# Weighing substitutions in a minibinder against ribonuclease VapC

The target is bacterial ribonuclease VapC.

Target sequence: MYLVDTNVISEARKGRKANPGVNRFFKDTAAAGTPLFISVITVGEIRRGIELMRHRGDLPQMRRLETWLEKLLADFGEQVLEFGREEAQIWGRLCVPHPENAIDKQIAAIALTRDLTLVTRNTSHFSRLGPVIVNPFDPA

Starting minibinder: MSRRERKYRRAARKNPHKVANSMLEMVKLKYRGDKEFVKRFEEIAKRVKEGDEEAADQLIATMLSIHASLPKPEAMMFDMLLMGDADFDEDDE

Structure prediction before any mutation:
């Protein structure tokens, strides 16, 4: 079962033009029926992107992202994973002695509590944190 | 005709080679244990690229069947893979 981070799910928006490895990843999971999850951290990151578009005055793109986020939340439903008390304890441990990339470590905490494989472009941000990592952008 | 069927017909008409090739890759992965179906679908995909409307109907029926077999999150990613987010927005308005 996979926890898909923001960069991977955002790349999927490109459809057939998405990175070939990302396309292959989603074809494989659909063919196998493998459950996909996202976290509330990804929801927050997408909302941040929407607000950046609003701030810059790029209202057409802001509206496209808003519509997409609405559909994402509706269709993922309970497969949008929360960050709760158990995740917070793990997150605190992950931040010592290396506090950098704290938001990425919240995503790692969710993956650890649910025993999920983390699907991400940013493997260096998650190395040595514990989750099994897959980078579909680099299929080797 | 359902809303999803209309979206698939538009996608297949707009980009028949891309949709047929994407679907063939999916069928080869999902149905790799059914060599007879894979061979039949290879022919369907070829005919779609040649403009055959009956083959297009068969392609769309397969798209609908796969979508219906998936949980909502996985079905959303299936649609996004085939159509991208632009087809979510433009054709519903």
């Amino acid at each position: 079962m996979y926890l898909v981070d923001t960069n991977v799910i955002s790349e999927a928006r490109k459809g057939r033009k998405a990175n070939p490895g990302v396309n292959r990843f989603f074809k494989d999971t659909a063919a196998a029926g493998t459950p996909l999850f996202i976290s509330v951290i990804t929801v927050g990151e997408i909302r941040r992107g929407i607000e950046l578009m609003r701030h810059r005055g790029d209202l057409p793109q802001m509206r496209r992202l808003e519509t997409w986020l609405e559909k994402l939340l509706a269709d993922f439903g309970e497969q949008v994973l929360e960050f709760g008390r158990e995740e917070a304890q793990i997150w605190g441990r992950l931040c010592v002695p290396h506090p950098e990339n704290a938001i990425d470590k919240q995503i790692a905490a969710i993956a650890l509590t649910r025993d999920l494989t983390l699907v991400t472009r940013n493997t260096s941000h998650f190395s040595r944190l514990g989750p099994v990592i897959v980078n579909p952008f680099d299929p080797a | 005709m359902s809303r999803r069927e209309r979206k698939y017909r538009r996608a297949a008409r707009k980009n028949p080679h891309k949709v047929a090739n994407s679907m063939l890759e999916m069928v080869k992965l999902k149905y790799r244990g059914d060599k007879e179906f894979v061979k039949r679908f290879e022919e369907i995909a070829k005919r779609v690229k040649e403009g055959d409307e009956e083959a297009a109907d068969q392609l769309i029926a397969t798209m609908l069947s796969i979508h219906a077999s998936l949980p909502k999150p996985e079905a959303m990613m299936f649609d996004m893979l085939l159509m991208g987010d632009a087809d979510f927005d433009e054709d519903d308005e």

Every structure and every change in binding described here is a computed prediction, not a laboratory measurement.

## Design 1: G84Q

Binder G84 lies in a loop, and its contacts are unknown because the starting design cannot be placed reliably on the target. Does G84Q sacrifice predicted binding strength?

Result: Yes, predicted strength is sacrificed, and the start remains the incumbent, the best design so far. The variant has no reliable placement either, so contacts cannot explain the loss.

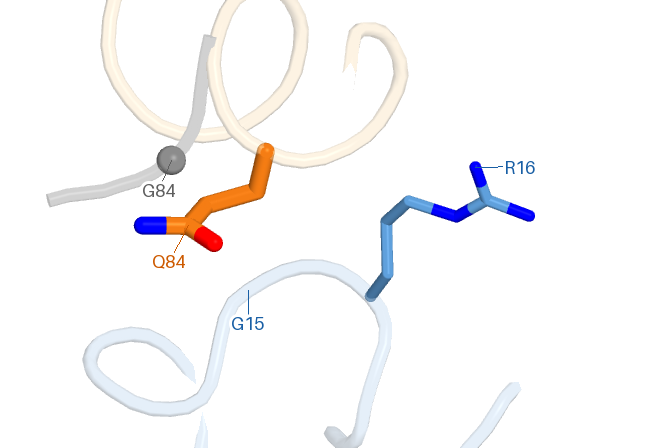
G84Q near target G15 and R16, with the old binder laid onto the new pose, the old side chain gray, the new one orange and target residues blue. Each close-up shows one of several predicted models, with close polar atoms joined by dashes; a bond that most other predictions lack is treated as absent in the text.

## Design 2: K72Y

In binder helix 5, K72, whose partners are also unknown, trades its positive charge for an aromatic ring. Would K72Y be a gain or a loss for predicted binding?

Result: A predicted loss, and K72 stays. The binding mode remains uncertain and offers no structural reason.

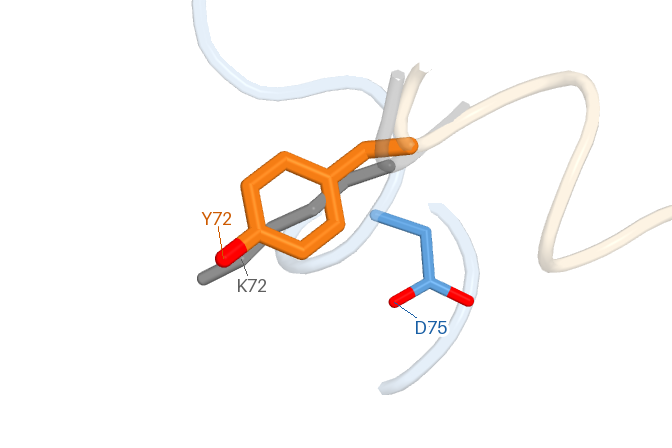
K72Y beside target D75.

## Design 3: K30S

K30, in binder helix 2 and likewise without known partners, becomes a small, polar serine. How would you characterise the impact of K30S on the modelled bound state?

Result: The modelled bound state is destabilised, and K30 stays. Lysine's length or charge may be useful, but without a trustworthy pose that is a guess.

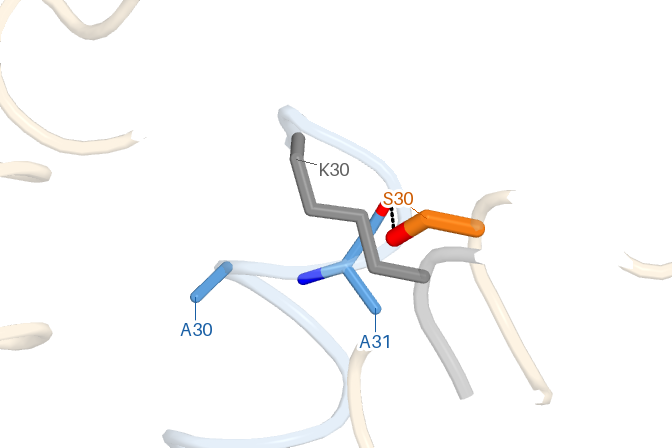
K30S near target A30 and A31.

## Design 4: M26I

Also in binder helix 2, flexible M26, with no established contacts, becomes a branched isoleucine. Is M26I predicted to be affinity-enhancing, affinity-reducing or affinity-neutral?

Result: Strongly affinity-enhancing in the prediction, and this design becomes the incumbent. The binder now has a well-defined pose, with I26 resting against target K27 and A31. A compact, less flexible hydrophobic group probably suits the surface formed by alanine's methyl and lysine's hydrocarbon stem.

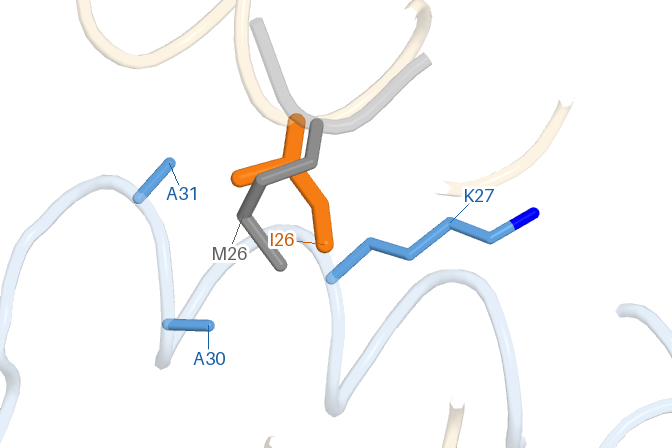
M26I with target K27, A30 and A31.

## Design 5: K30D

In the incumbent, binder K30 lies against target A31. True or false: K30D would boost the binder's predicted affinity.

Result: False; predicted affinity drops sharply, the pose becomes uncertain, and K30 is kept. Serine and aspartate both shorten the side chain and remove its positive charge, so either reach toward target A31 or charge may matter here.

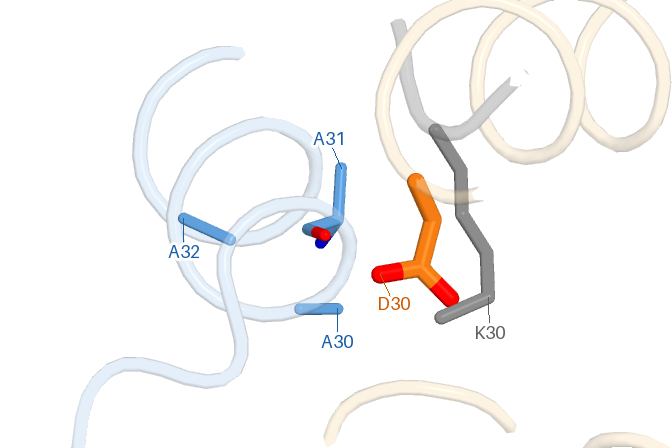
K30D with target A30, A31 and A32.

## Design 6: E74V

E74, in binder helix 5, touches target P35 and L36 and hydrogen-bonds to target Q79 and the L36 backbone. Which better describes the E74V variant: a stronger predicted binder than the incumbent, or a weaker one?

Result: A much stronger predicted binder, so E74V joins M26I in the incumbent. V74 keeps only the contact with target L36. Elsewhere, binder M77 parts from target F76, and binder F88 from target W68. Lost contacts do not explain a gain, but perhaps stripping water from glutamate beside a nonpolar loop costs more than its hydrogen bonds repay.

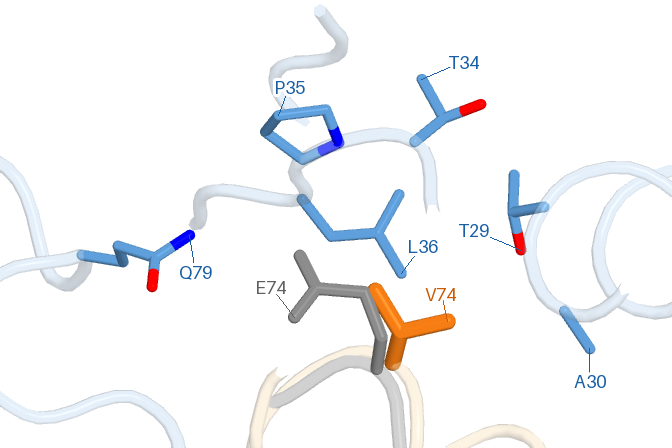
E74V with target T34, P35, L36 and Q79.

## Design 7: K72Y

With the incumbent's pose defined, binder K72 in helix 5 sits against target D75. Does K72Y sacrifice predicted binding strength in this setting?

Result: Yes, a great deal of predicted strength is sacrificed, along with any reliable pose, and K72 stays. Tyrosine loses in both backgrounds, which suggests that a flexible, positive side chain suits the neighbourhood of acidic D75 better than a bulky neutral ring.

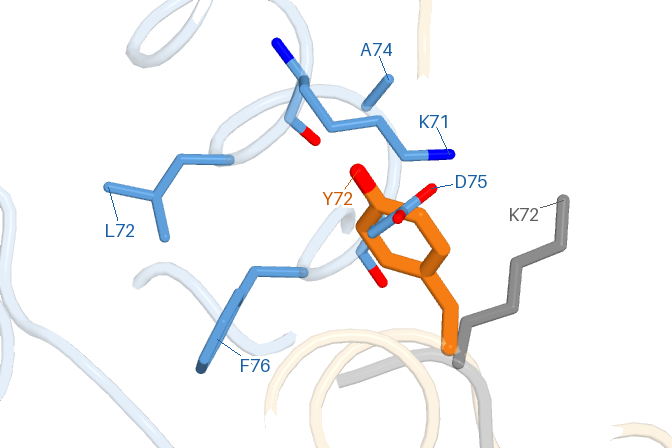
K72Y, with the variant laid onto the earlier design's pose, near target K71, L72, D75 and F76.

## Design 8: M76D

M76, in binder helix 5, nestles among K71, L72, D75 and F76 of a target helix. Would M76D be a gain or a loss for predicted binding?

Result: A large predicted loss, and M76 stays. The variant cannot be positioned with confidence. Aspartate probably gives up hydrophobic packing with target L72 and F76 while bringing a negative charge close to target D75.

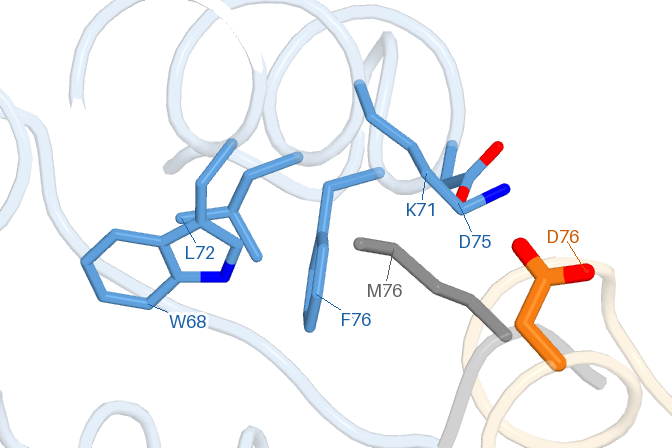
M76D with target W68, K71, L72, D75 and F76.

## Design 9: L70I and M77W

Binder loop residue L70 touches target A30, while M77 in helix 5 meets the target's hydrophobic I9, F26 and L36. How would you characterise the joint impact of L70I and M77W on the modelled bound state?

Result: The modelled bound state is greatly destabilised, with no dependable pose, and neither substitution is kept. Tryptophan may be too large for the space methionine fills, or isoleucine's branching may disturb the loop. The two effects cannot be separated.

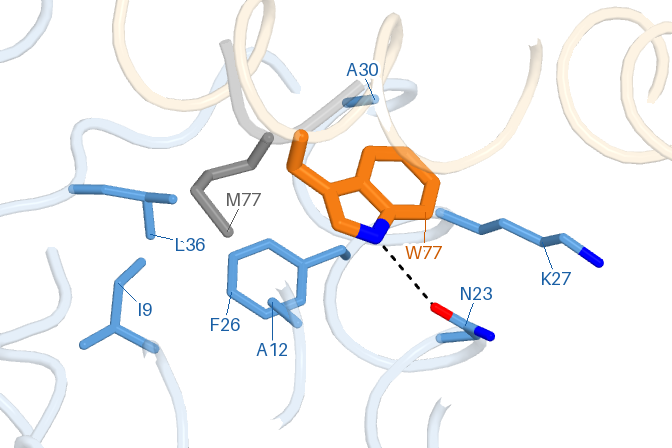
M77W with target I9, F26, A30 and L36.

## Design 10: M76Y

Binder M76, in contact with target K71, L72, D75 and F76, now becomes aromatic. Categorise the predicted effect of M76Y: affinity-enhancing, affinity-reducing or affinity-neutral?

Result: Affinity-reducing in the prediction, though less severely than aspartate, and M76 stays. Y76 hydrogen-bonds to target W68 and still touches L72 and D75, but no longer K71 or F76. A rigid ring seems to follow this surface less well than methionine, and the hydrogen bond apparently does not compensate.

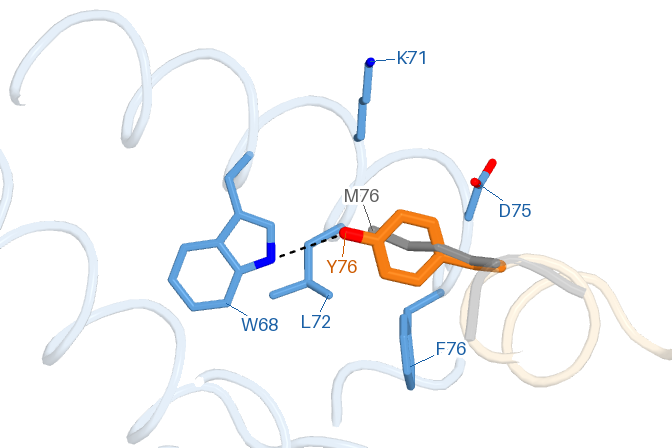
M76Y with target W68, K71, L72, D75 and F76.

## Design 11: I26K

I26, in binder helix 2, leans on target K27 and A31. True or false: I26K would boost the binder's predicted affinity.

Result: False; predicted affinity falls steeply, the placement becomes unreliable, and I26 stays. Lysine would put a positive charge beside target K27. Since isoleucine also outperforms uncharged methionine, its compact shape probably matters along with its nonpolar character.

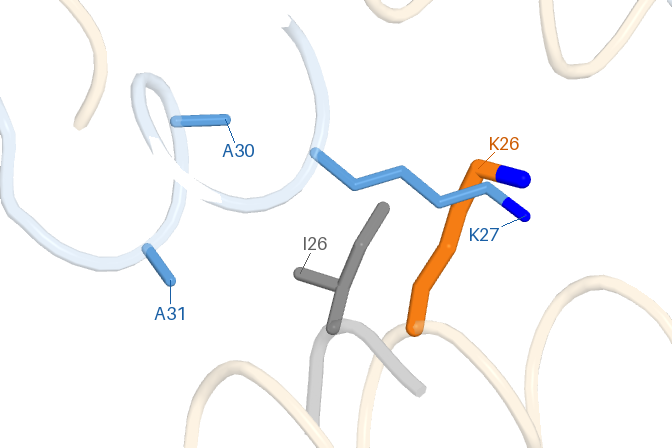
I26K with target K27, A30 and A31.

## Design 12: M76V and M80Q

In binder helix 5, M76 covers target K71, L72, D75 and F76, and M80 lies against target A12, R13 and W68. Which better describes the variant with M76V and M80Q: a stronger predicted binder than the incumbent, or a weaker one?

Result: A much weaker predicted binder, and both methionines stay. V76 reaches only target D75, and Q80 merely grazes target A12, R13, G15 and R16.

Other contacts shift too. Binder K72 gains a salt bridge with target D75, and binder V74 meets target T29 and A30. However, binder P73 leaves target D75, binder M77 leaves target L36, and binder D85 loses its backbone hydrogen bond to target R13. Reduced hydrophobic packing is the likely cause, though neither substitution can be blamed alone.

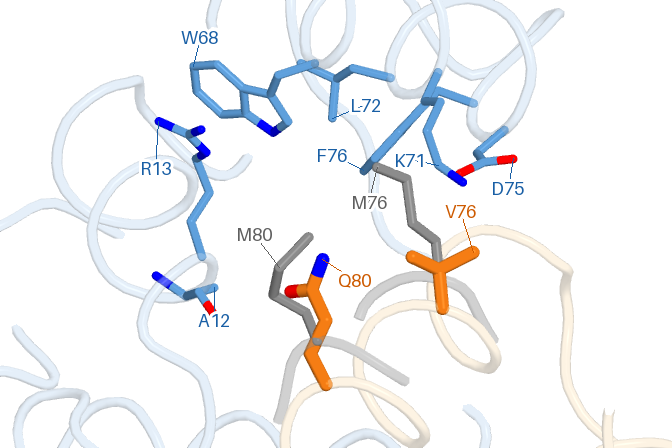
M76V and M80Q with target A12, R13, W68, L72, D75 and F76.

## Design 13: K18W and E25D

In binder helix 2, K18 touches target R16, and E25 lies against target K27, forming a salt bridge. Do K18W and E25D together sacrifice predicted binding strength?

Result: No, predicted strength improves greatly, and both join M26I and E74V in the incumbent. W18 contacts target N23 as well as R16, D25 preserves the packing and salt bridge with target K27, and binder I26 now also reaches target A30. Tryptophan plausibly replaces a repulsive charge with a flat face for arginine to rest on, while the shorter aspartate may draw the helix closer. Neither is tested alone, so the credit belongs to the pair.

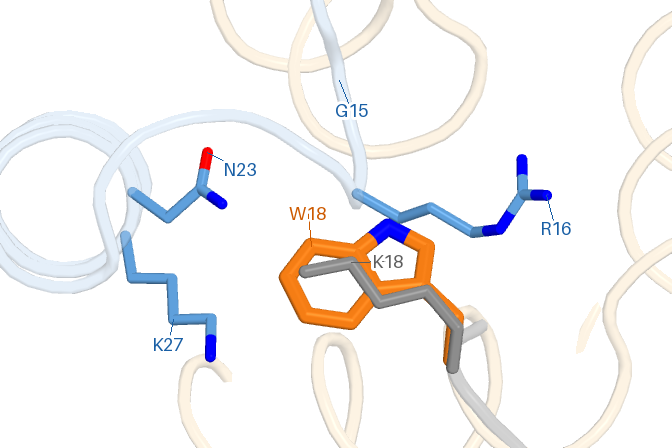
K18W with target G15, R16, N23 and K27.

## Design 14: D89P

D89, in binder helix 6, has no lasting contact with the target. Would D89P be a gain or a loss for predicted binding?

Result: Neither one; predicted binding is about the same, and the incumbent stands. P89 also finds no steady partner. Binder M80 loses contact with target W68, and binder F88 with target K71, while binder R4 no longer sits near the like charge of K71. These changes may offset one another or simply matter little.

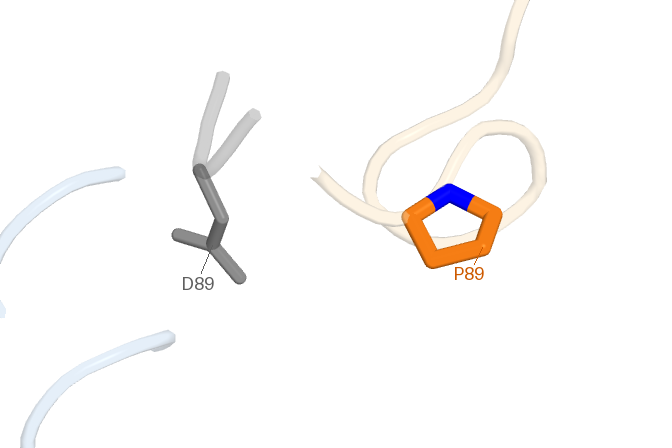
D89P, with the old binder laid onto the new pose and no target residue close enough to draw.

## Design 15: V74S and D85W

Binder V74 touches target L36. D85, in binder helix 6, holds target R13 through packing, a salt bridge and a hydrogen bond between backbones. How would you characterise the impact of V74S with D85W on the modelled bound state?

Result: Its modelled stability is essentially unaltered, and neither substitution is kept. S74 hydrogen-bonds to the backbone of target T34. W85 loses the salt bridge but keeps the backbone bond, spreads over target R13, T67, W68 and K71, and hydrogen-bonds to the backbone of target R64. Meanwhile binder M80 loses target A12 and W68, so gains and losses may cancel.

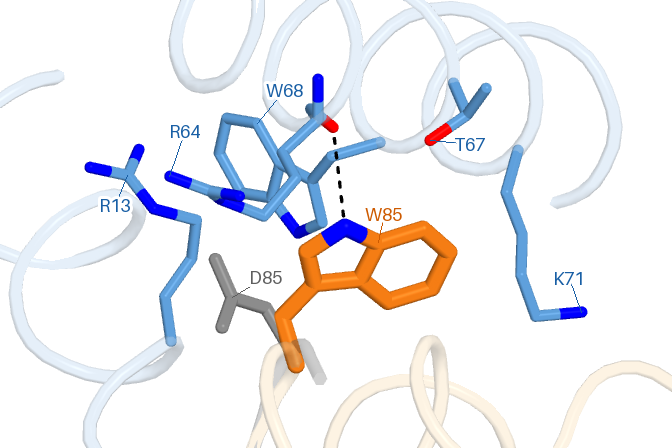
D85W with target R13, R64, T67, W68 and K71.

## Design 16: D85Y

Binder D85, with its salt bridge and backbone bond to target R13, now changes alone. Is D85Y predicted to be affinity-enhancing, affinity-reducing or affinity-neutral?

Result: Roughly affinity-neutral in the prediction, and D85 stays. Y85 retains the backbone bond, touches target R13, R64 and W68, and hydrogen-bonds to the R64 backbone. Aromatic packing apparently stands in for the salt bridge. Aspartate, tryptophan and tyrosine all share the backbone bond to R13, which may explain the tolerance.

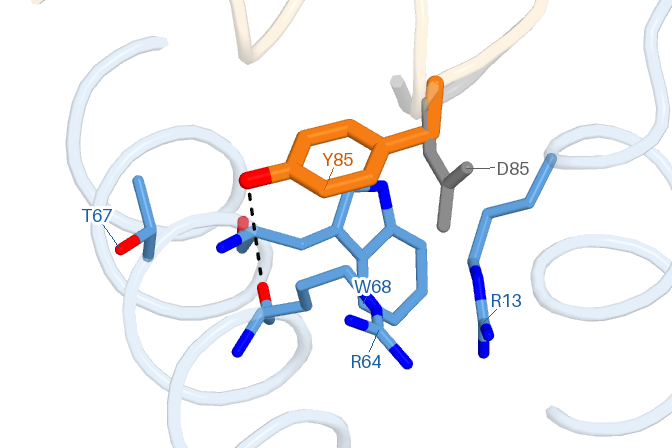
D85Y with target R13, R64, T67 and W68.

## Design 17: P71A

P71, in the binder loop before helix 5, only brushes target G33. True or false: P71A would boost the binder's predicted affinity.

Result: False; predicted affinity stays about level, and P71 is kept. A71 makes no persistent target contact, and binder R4 is no longer close to target K71. The proline ring probably contributes little to the interface.

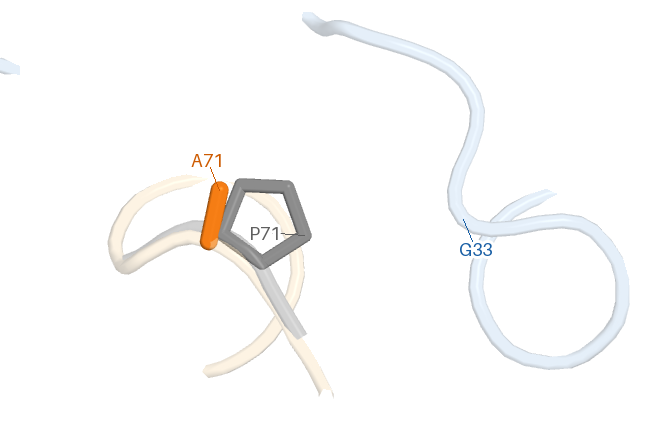
P71A near target G33.

## The overall best and what the target wants

The best is design 13, which carries K18W, E25D, M26I and E74V. It has a confidently modelled interface and is predicted to bind far better than the start.

Final sequence: MSRRERKYRRAARKNPHWVANSMLDIVKLKYRGDKEFVKRFEEIAKRVKEGDEEAADQLIATMLSIHASLPKPVAMMFDMLLMGDADFDEDDE

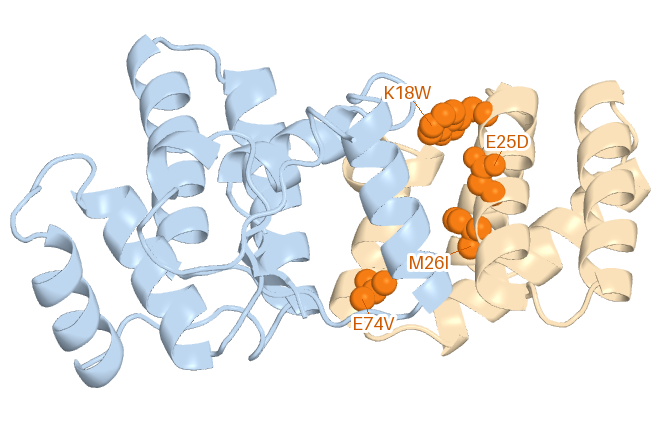
The whole final complex, with the target pale blue, the binder pale orange and the side chains that differ from the start as orange spheres.

The predictions favor a largely hydrophobic interface carried by binder helices 2 and 5. On helix 2, they favor a compact, branched isoleucine at 26 against target K27, A30 and A31, and a long lysine at 30. They also favor the combination of tryptophan at 18, against target R16 and N23, and aspartate at 25, paired with target K27.

On helix 5, the predictions favor flexible, nonpolar methionines: binder M76 against target L72 and F76, M77 against target I9, F26 and L36, and M80 against target A12, R13 and W68. The evidence is firmest for M76, since the others change only in pairs. Lysine is preferred to tyrosine at binder position 72 beside target D75, and small, uncharged valine to glutamate at 74 beside target L36.

Binder positions 71, 85 and 89 tolerate the substitutions tried, without predicted benefit. The predictions argue against a positive charge at binder position 26, short polar or acidic residues at 30, acids at 74 or 76, and tyrosine at 72 or 76. They also caution against giving up close hydrophobic packing for an extra hydrogen bond or salt bridge.